Q: What surface of the target does this binder cover? The target is a bacterial DUF4844 domain-containing protein, and the design is a 93-residue minibinder.

Target: MPHQAAAECLSRLMGQDHFAVDPATIYTGVHDPRERLAMNARFDRALAALRDAARDGATPRTCLDLIDRHLAGFARVELDTEDAERVAECFEMAMDCLGIESSEGVLNRWLYGFDL

Starting design: MSRELAEEAAEILLDRALRVVERLGDPELAIESIAFFALPKPSRRRFYEDPELFDRIAERLARAREEGLPEEERERKRRELVELIIEVLERYR

Computed backbone of the complex, before any changes:
Amino acid sequence: MPHQAAAECLSRLMGQDHFAVDPATIYTGVHDPRERLAMNARFDRALAALRDAARDGATPRTCLDLIDRHLAGFARVELDTEDAERVAECFEMAMDCLGIESSEGVLNRWLYGFDL
Amino acid sequence: MSRELAEEAAEILLDRALRVVERLGDPELAIESIAFFALPKPSRRRFYEDPELFDRIAERLARAREEGLPEEERERKRRELVELIIEVLERYR
Repeated sequence: MPHQAAAECLSRLMGQDHFAVDPATIYTGVHDPRERLAMNARFDRALAALRDAARDGATPRTCLDLIDRHLAGFARVELDTEDAERVAECFEMAMDCLGIESSEGVLNRWLYGFDL
Repeated sequence: MSRELAEEAAEILLDRALRVVERLGDPELAIESIAFFALPKPSRRRFYEDPELFDRIAERLARAREEGLPEEERERKRRELVELIIEVLERYR
């Protein structure tokens, strides 16, 4: 995806409540409002970093390394399975903006502890 | 991927698929959920075009929550689904 289009796509994801209930899926939302706000803010920081990297012409590998770094901040062991799966879905949406079709194991290693 | 890891992955993916079936009543959406977490996008597209494997999983997911079955039969049906998901991982990962 061209640099400007990717950055614009990522910008459209920012500022949304990604961890509220999603009636189009099974996701029931993060229960604790403080945790939900913190998770949205953390994802927004990841999106901002990816947006800036995309504007600078970063490679897909560089973007995956940024995703890996920001995933570490979500503390997988503190999340129940559905919340962790939602975090992974959110980063898949960011990958879509970047035209990255495989996380090369980054998402699955974080989510399940092994690479598929 | 080792067989042990494939089995662990398939069990996790099956549990998610069963939650999708239970909450949304849609076996095809449940399979798409498996593919979303298991496969990169090009592999997902190829899997969706494999009607033999896709339809076999969909049919079994539609019947996976049959009640009144002996525990032995429920376990056998679960193992069949795990094996089919392992086949997806082996063919399309």

A: It covers a largely acidic surface with some hydrophobic patches. The binder's first helix runs from target Y112, F114 and L116, past the helical glutamates E82, E85 and E89, to I26 in a target loop. Its second helix lays phenylalanines against the acidic stretch, and its third brings basic side chains to target E92, D96 and E101. All structures and binding outcomes here are computed, not measured.

Q: Is binding to the target preserved in the M1Q variant?

A: No, predicted binding is greatly reduced. M1, in the binder's opening loop, rests against target L116. With glutamine there, the binder cannot be placed reliably, so its new contacts are unknown. A polar amide is plausibly a poorer partner for leucine than methionine is. The starting design remains the running best.

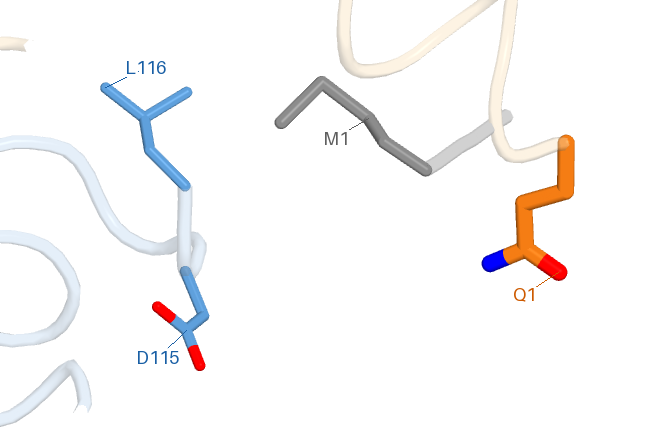
M1Q is laid onto the earlier design's pose near target D115 and L116, with the old side chain gray, the new one orange and target residues blue. Each close-up shows one of several predicted models, with close polar atoms joined by dashes; the text goes by what most predictions agree on, which may be fewer bonds.

Q: Could L29A give the binder a tighter hold on the target?

A: Yes, a much tighter hold is predicted. Position 29 lies in the binder's second helix, where neither leucine nor alanine makes lasting contact with the target, so contacts don't explain the gain. A small, helix-friendly residue might let the binder's own helices settle better. L29A is carried forward.

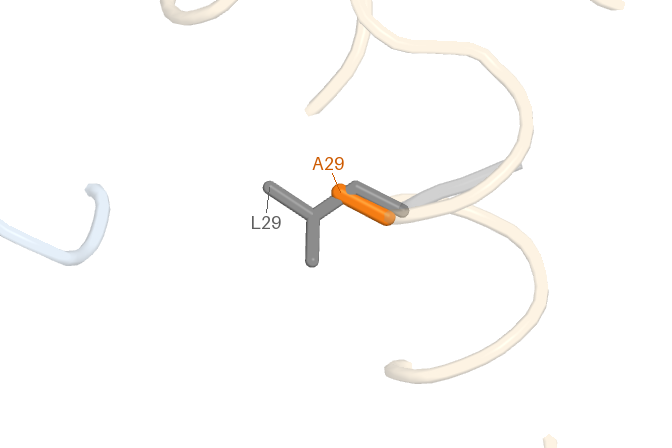
L29A is shown with no target residue close enough to draw.

Q: Is this a worse binder after K77L than the running best is?

A: No, it is predicted to bind better. Position 77, in the binder's fifth helix, has no consistent target partner before or after. Leucine removes a charge and favors helices, which could steady the fold, though the interface offers no direct explanation. K77L joins L29A in the running best.

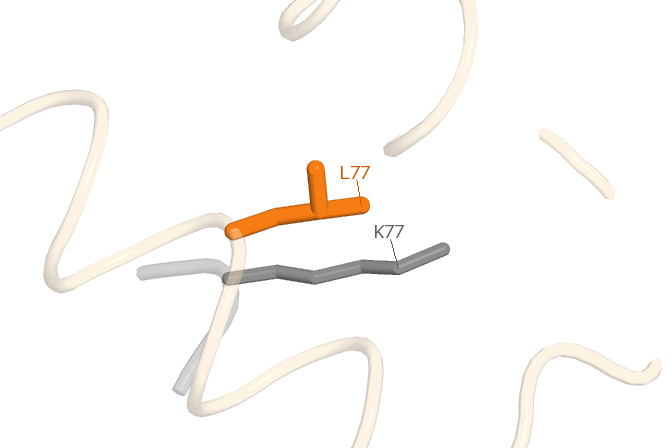
K77L appears without any nearby target residue.

Q: Say whether R19K raises binding.

A: It doesn't; it sharply lowers predicted binding. R19, in the binder's first helix, forms salt bridges with target E82 and E85. Lysine keeps the bridge to E82 but loses E85. Positive charge alone seems insufficient, probably because arginine's broad guanidinium group can span neighboring carboxylates better than lysine's amine. R19 stays.

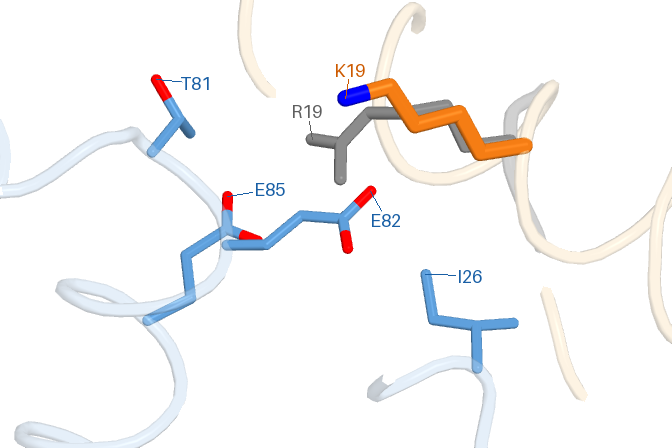
R19K is shown with target I26, T81, E82 and E85.

Q: Does the R45E variant enhance binding to the target?

A: No, computed binding is essentially unaltered. R45, in the binder's third helix, forms a salt bridge with target E101. Glutamate has no steady partner there, and binder K41 also stops packing against E101. Since even a charge reversal is tolerated, this bridge appears to contribute little. The change is not kept.

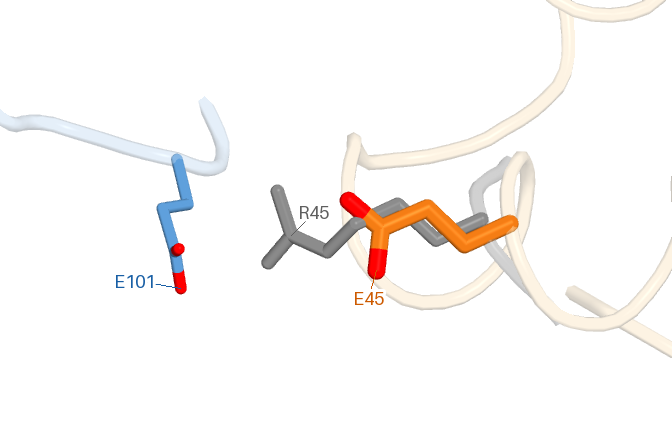
R45E is shown beside target E101.

Q: Does the L24A variant bind the target more tightly than the running best does?

A: No, far less tightly in the prediction. L24, in the binder's first helix, leans on target I26. Alanine loses that contact, and the packing of binder K41 against target E101 goes too. A methyl group is probably too short to reach the isoleucine. Leucine is retained.

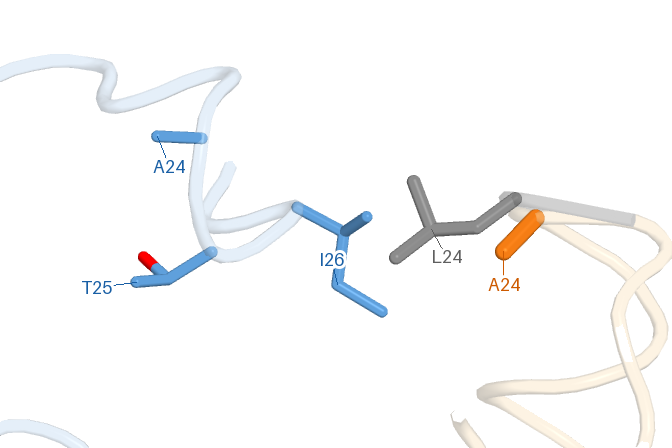
The binder's L24A change is shown with the target's A24, T25 and I26.

Q: Is binding preserved in the F37L variant?

A: No, modelled binding falls steeply. F37, in the binder's second helix, nestles against target E85, E89 and L111 and makes a backbone hydrogen bond to target N108. The leucine variant has no dependable bound arrangement. Leucine is still hydrophobic, so the ring's size and flat shape likely matter. F37 stays.

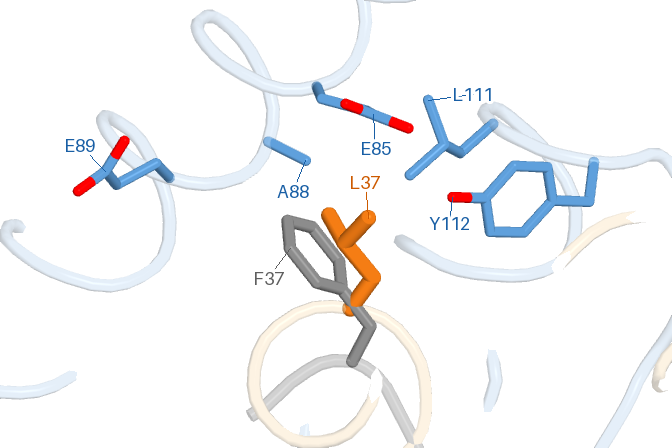
F37L is shown among target E85, A88, E89, L111 and Y112.

Q: Could R19Y give the binder a tighter hold?

A: No, a much looser hold is expected. Arginine bridges target E82 and E85, whereas with tyrosine it is unclear how the binder sits at all. A neutral, rigid ring cannot form those salt bridges, which fits the lysine result in suggesting a need for arginine. The change is dropped.

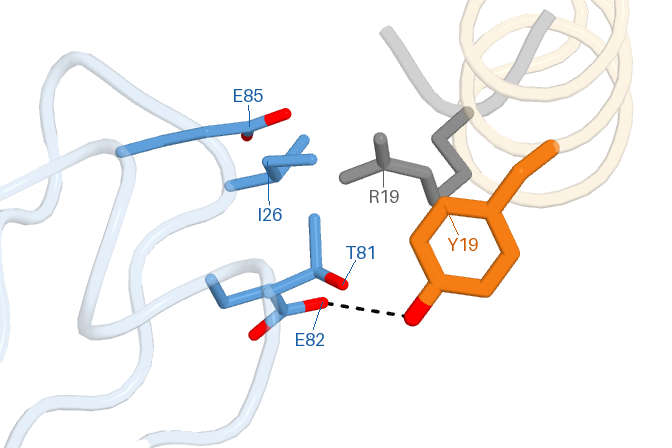
R19Y appears alongside target I26, T81, E82 and E85.

Q: Is this a worse binder after R23L?

A: Yes, it is predicted to bind far worse. R23, in the binder's first helix, lies against target I26, hydrogen-bonds to that residue's backbone and forms a salt bridge with target E82. The variant's placement is uncertain. Leucine could offer packing but neither polar interaction, which may account for the loss. R23 is retained.

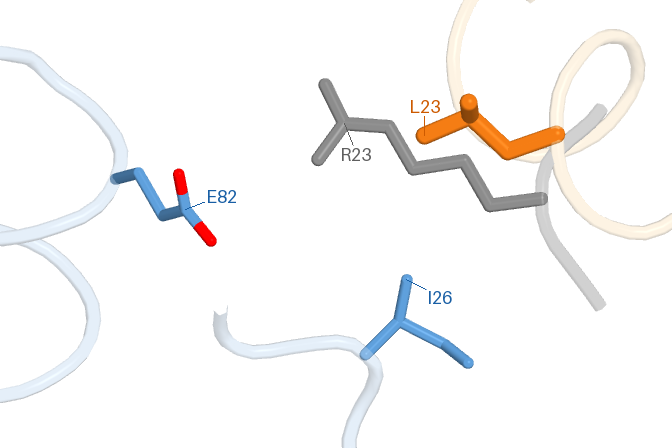
R23L is shown with target I26 and E82.

Q: Say whether I12D raises binding.

A: It doesn't; computed binding drops a long way. I12, in the binder's first helix, sits against the rings of target Y112 and F114. With aspartate, no trustworthy complex emerges. Pressing a carboxylate into this aromatic patch would probably strip away its water with little in return. The running best keeps isoleucine.

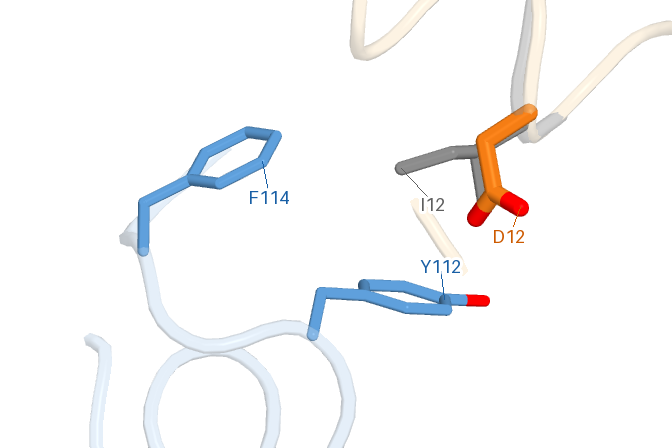
I12D is laid onto the earlier design's pose beside target Y112 and F114.

Q: Does the F36H variant enhance binding?

A: No, it strongly reduces predicted binding. F36, in the binder's second helix, lies across target E89 and E92. Histidine still touches E92 and adds a hydrogen bond to it, but loses E89. Glutamates have nonpolar stems, and covering them with a larger ring seems worth more than the new bond. F36 stays.

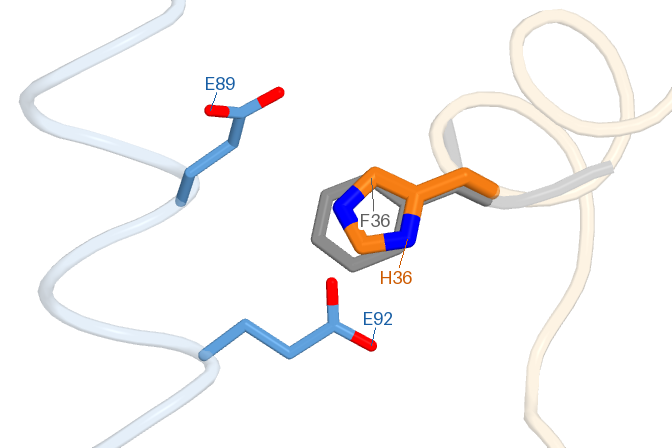
F36H is shown next to target E89 and E92.

Q: Does the L24H variant bind more tightly than the running best does?

A: No, it is modelled as binding much less tightly. Histidine touches target I26 just as leucine does, so the contacts alone don't account for the drop. A polar, flat ring may be a poor match for the branched hydrocarbon of isoleucine. The change is set aside.

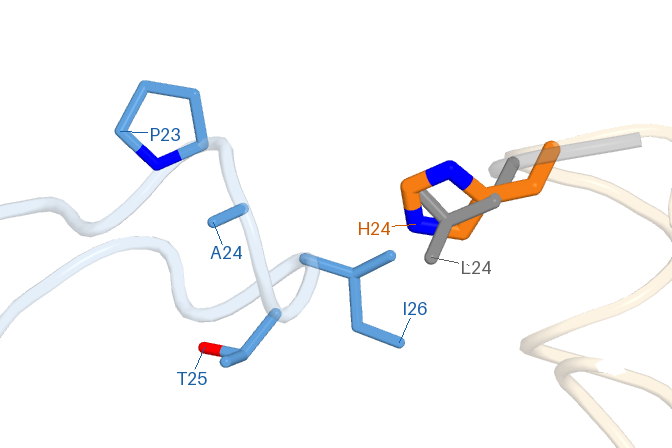
The binder's L24H change is shown with target P23, A24, T25 and I26.

Q: Is binding preserved in the E8R variant?

A: Preserved and improved, according to the prediction. Position 8, in the binder's first helix, contacts target F114 with either side chain, and no new partner explains the gain. Arginine may suit an aromatic neighbor better, and its positive charge could help against such an acidic target. E8R is carried forward with L29A and K77L.

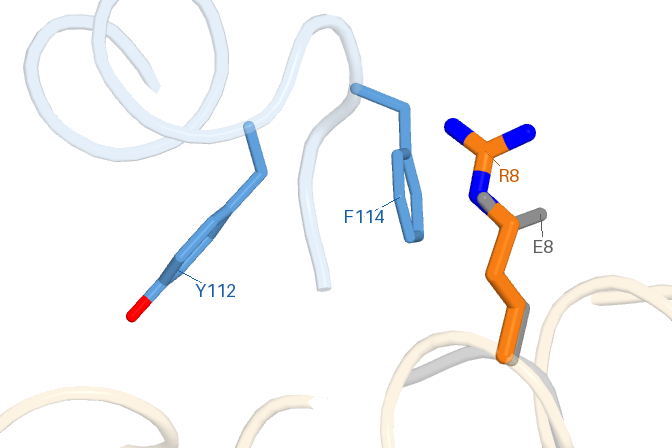
E8R is shown near target Y112 and F114.

Q: Could V20L tighten the binder's hold?

A: No, the computed hold is much looser. V20, in the binder's first helix, meets target I26, and leucine does too. Elsewhere, binder R19 loses its salt bridge to target E82, while binder L13 and K41 lose their packing against target L116 and E101, respectively. The extra bulk may nudge the whole binder out of position. Valine stays.

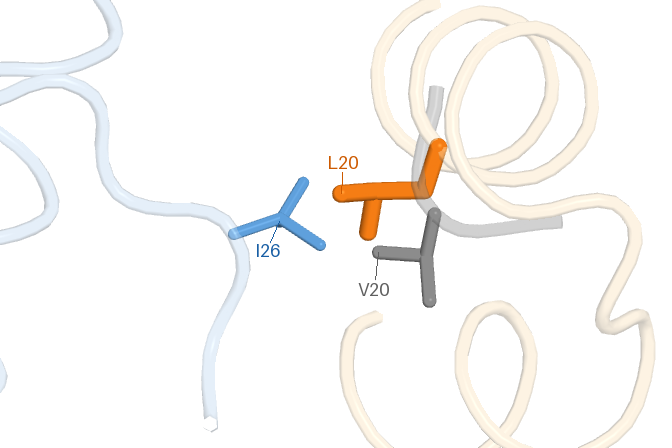
V20L is shown beside target I26.

Q: Is this a worse binder after F37D than the running best is?

A: Yes, it is expected to bind far worse. Phenylalanine covers target E85, E89 and L111, while the aspartate variant finds no well-defined seat on the target. It removes the ring and would put a negative charge near glutamates, likely adding repulsion to lost packing. F37 is kept.

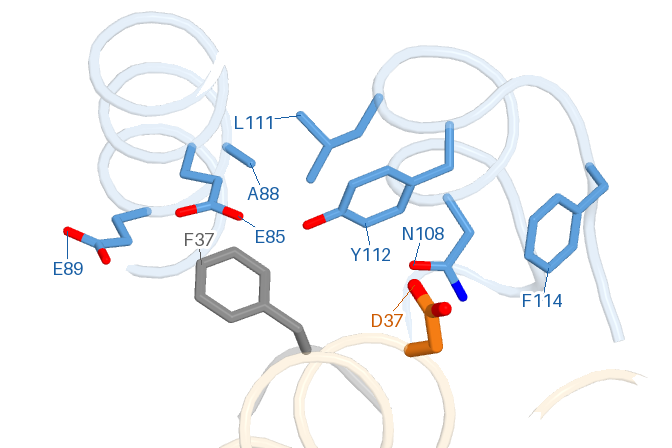
F37D is shown among target E85, A88, E89, N108, L111, Y112 and F114.

Q: Say whether L24F raises binding.

A: It doesn't; it lowers predicted binding greatly. In the running best, binder L24 touches target T25 and I26, and phenylalanine keeps both. Binder R8 gains a hydrogen bond to the backbone of target Y112, but binder R23 loses its salt bridge with target E82. Taken with alanine and histidine, this suggests that the site needs leucine's size and shape as well as its hydrophobicity. L24 stays.

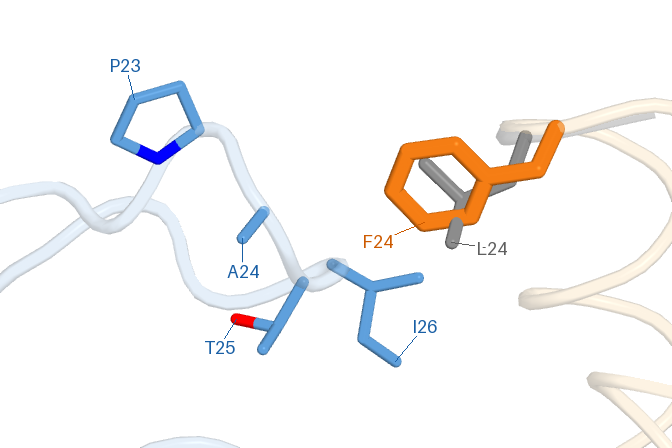
The binder's L24F change appears with target P23, A24, T25 and I26.

Q: Does the I12L variant enhance binding?

A: Yes, it enhances modelled binding. Leucine meets target Y112 and F114 as isoleucine does, so the partners don't reveal why. Unlike aspartate it keeps the site hydrophobic, and its branching farther from the backbone may suit the helix or the rings better. I12L is carried forward.

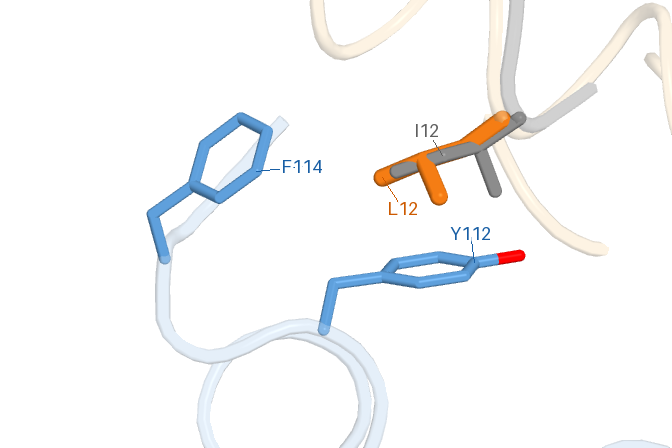
I12L is shown with target Y112 and F114.

Q: Which design is best overall?

A: The one carrying E8R+I12L+L29A+K77L. It is predicted to bind far better than the start, with a confidently modelled interface. Among its added contacts, binder L13 touches target L116, and binder R93 forms a salt bridge with target D115 while touching L116 and hydrogen-bonding to its backbone.

Final design: MSRELAERAAELLLDRALRVVERLGDPEAAIESIAFFALPKPSRRRFYEDPELFDRIAERLARAREEGLPEEERERLRRELVELIIEVLERYR

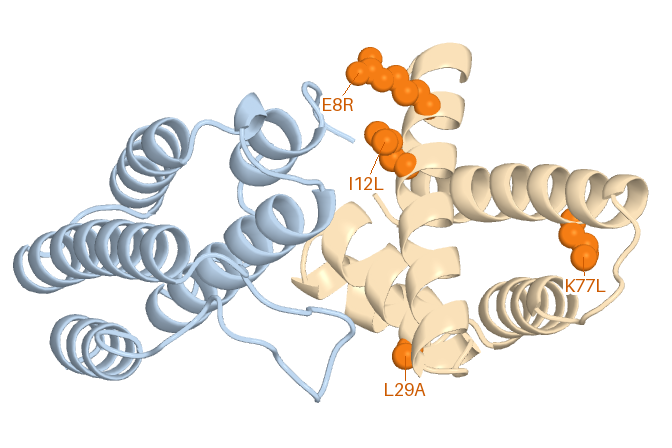
The whole final complex is shown with the target pale blue, the binder pale orange and the side chains that differ from the start as orange spheres.

Q: What does this target want from a binder?

A: The predictions favor closely fitted hydrophobic side chains: methionine at binder position 1 for target L116, leucine at 12 for target Y112 and F114, and valine at 20 with leucine at 24 for target I26. Along the target's glutamates, they favor arginines at binder positions 19 and 23 and phenylalanines at 36 and 37. Arginine at 8 also helps, as do alanine at 29 and leucine at 77 without lasting target contact, while the salt bridge from 45 looks dispensable. They disfavor polar replacements at the hydrophobic contacts, giving up R19 or R23, and changes of size or shape at 20, 24 and 37, even ones that look conservative.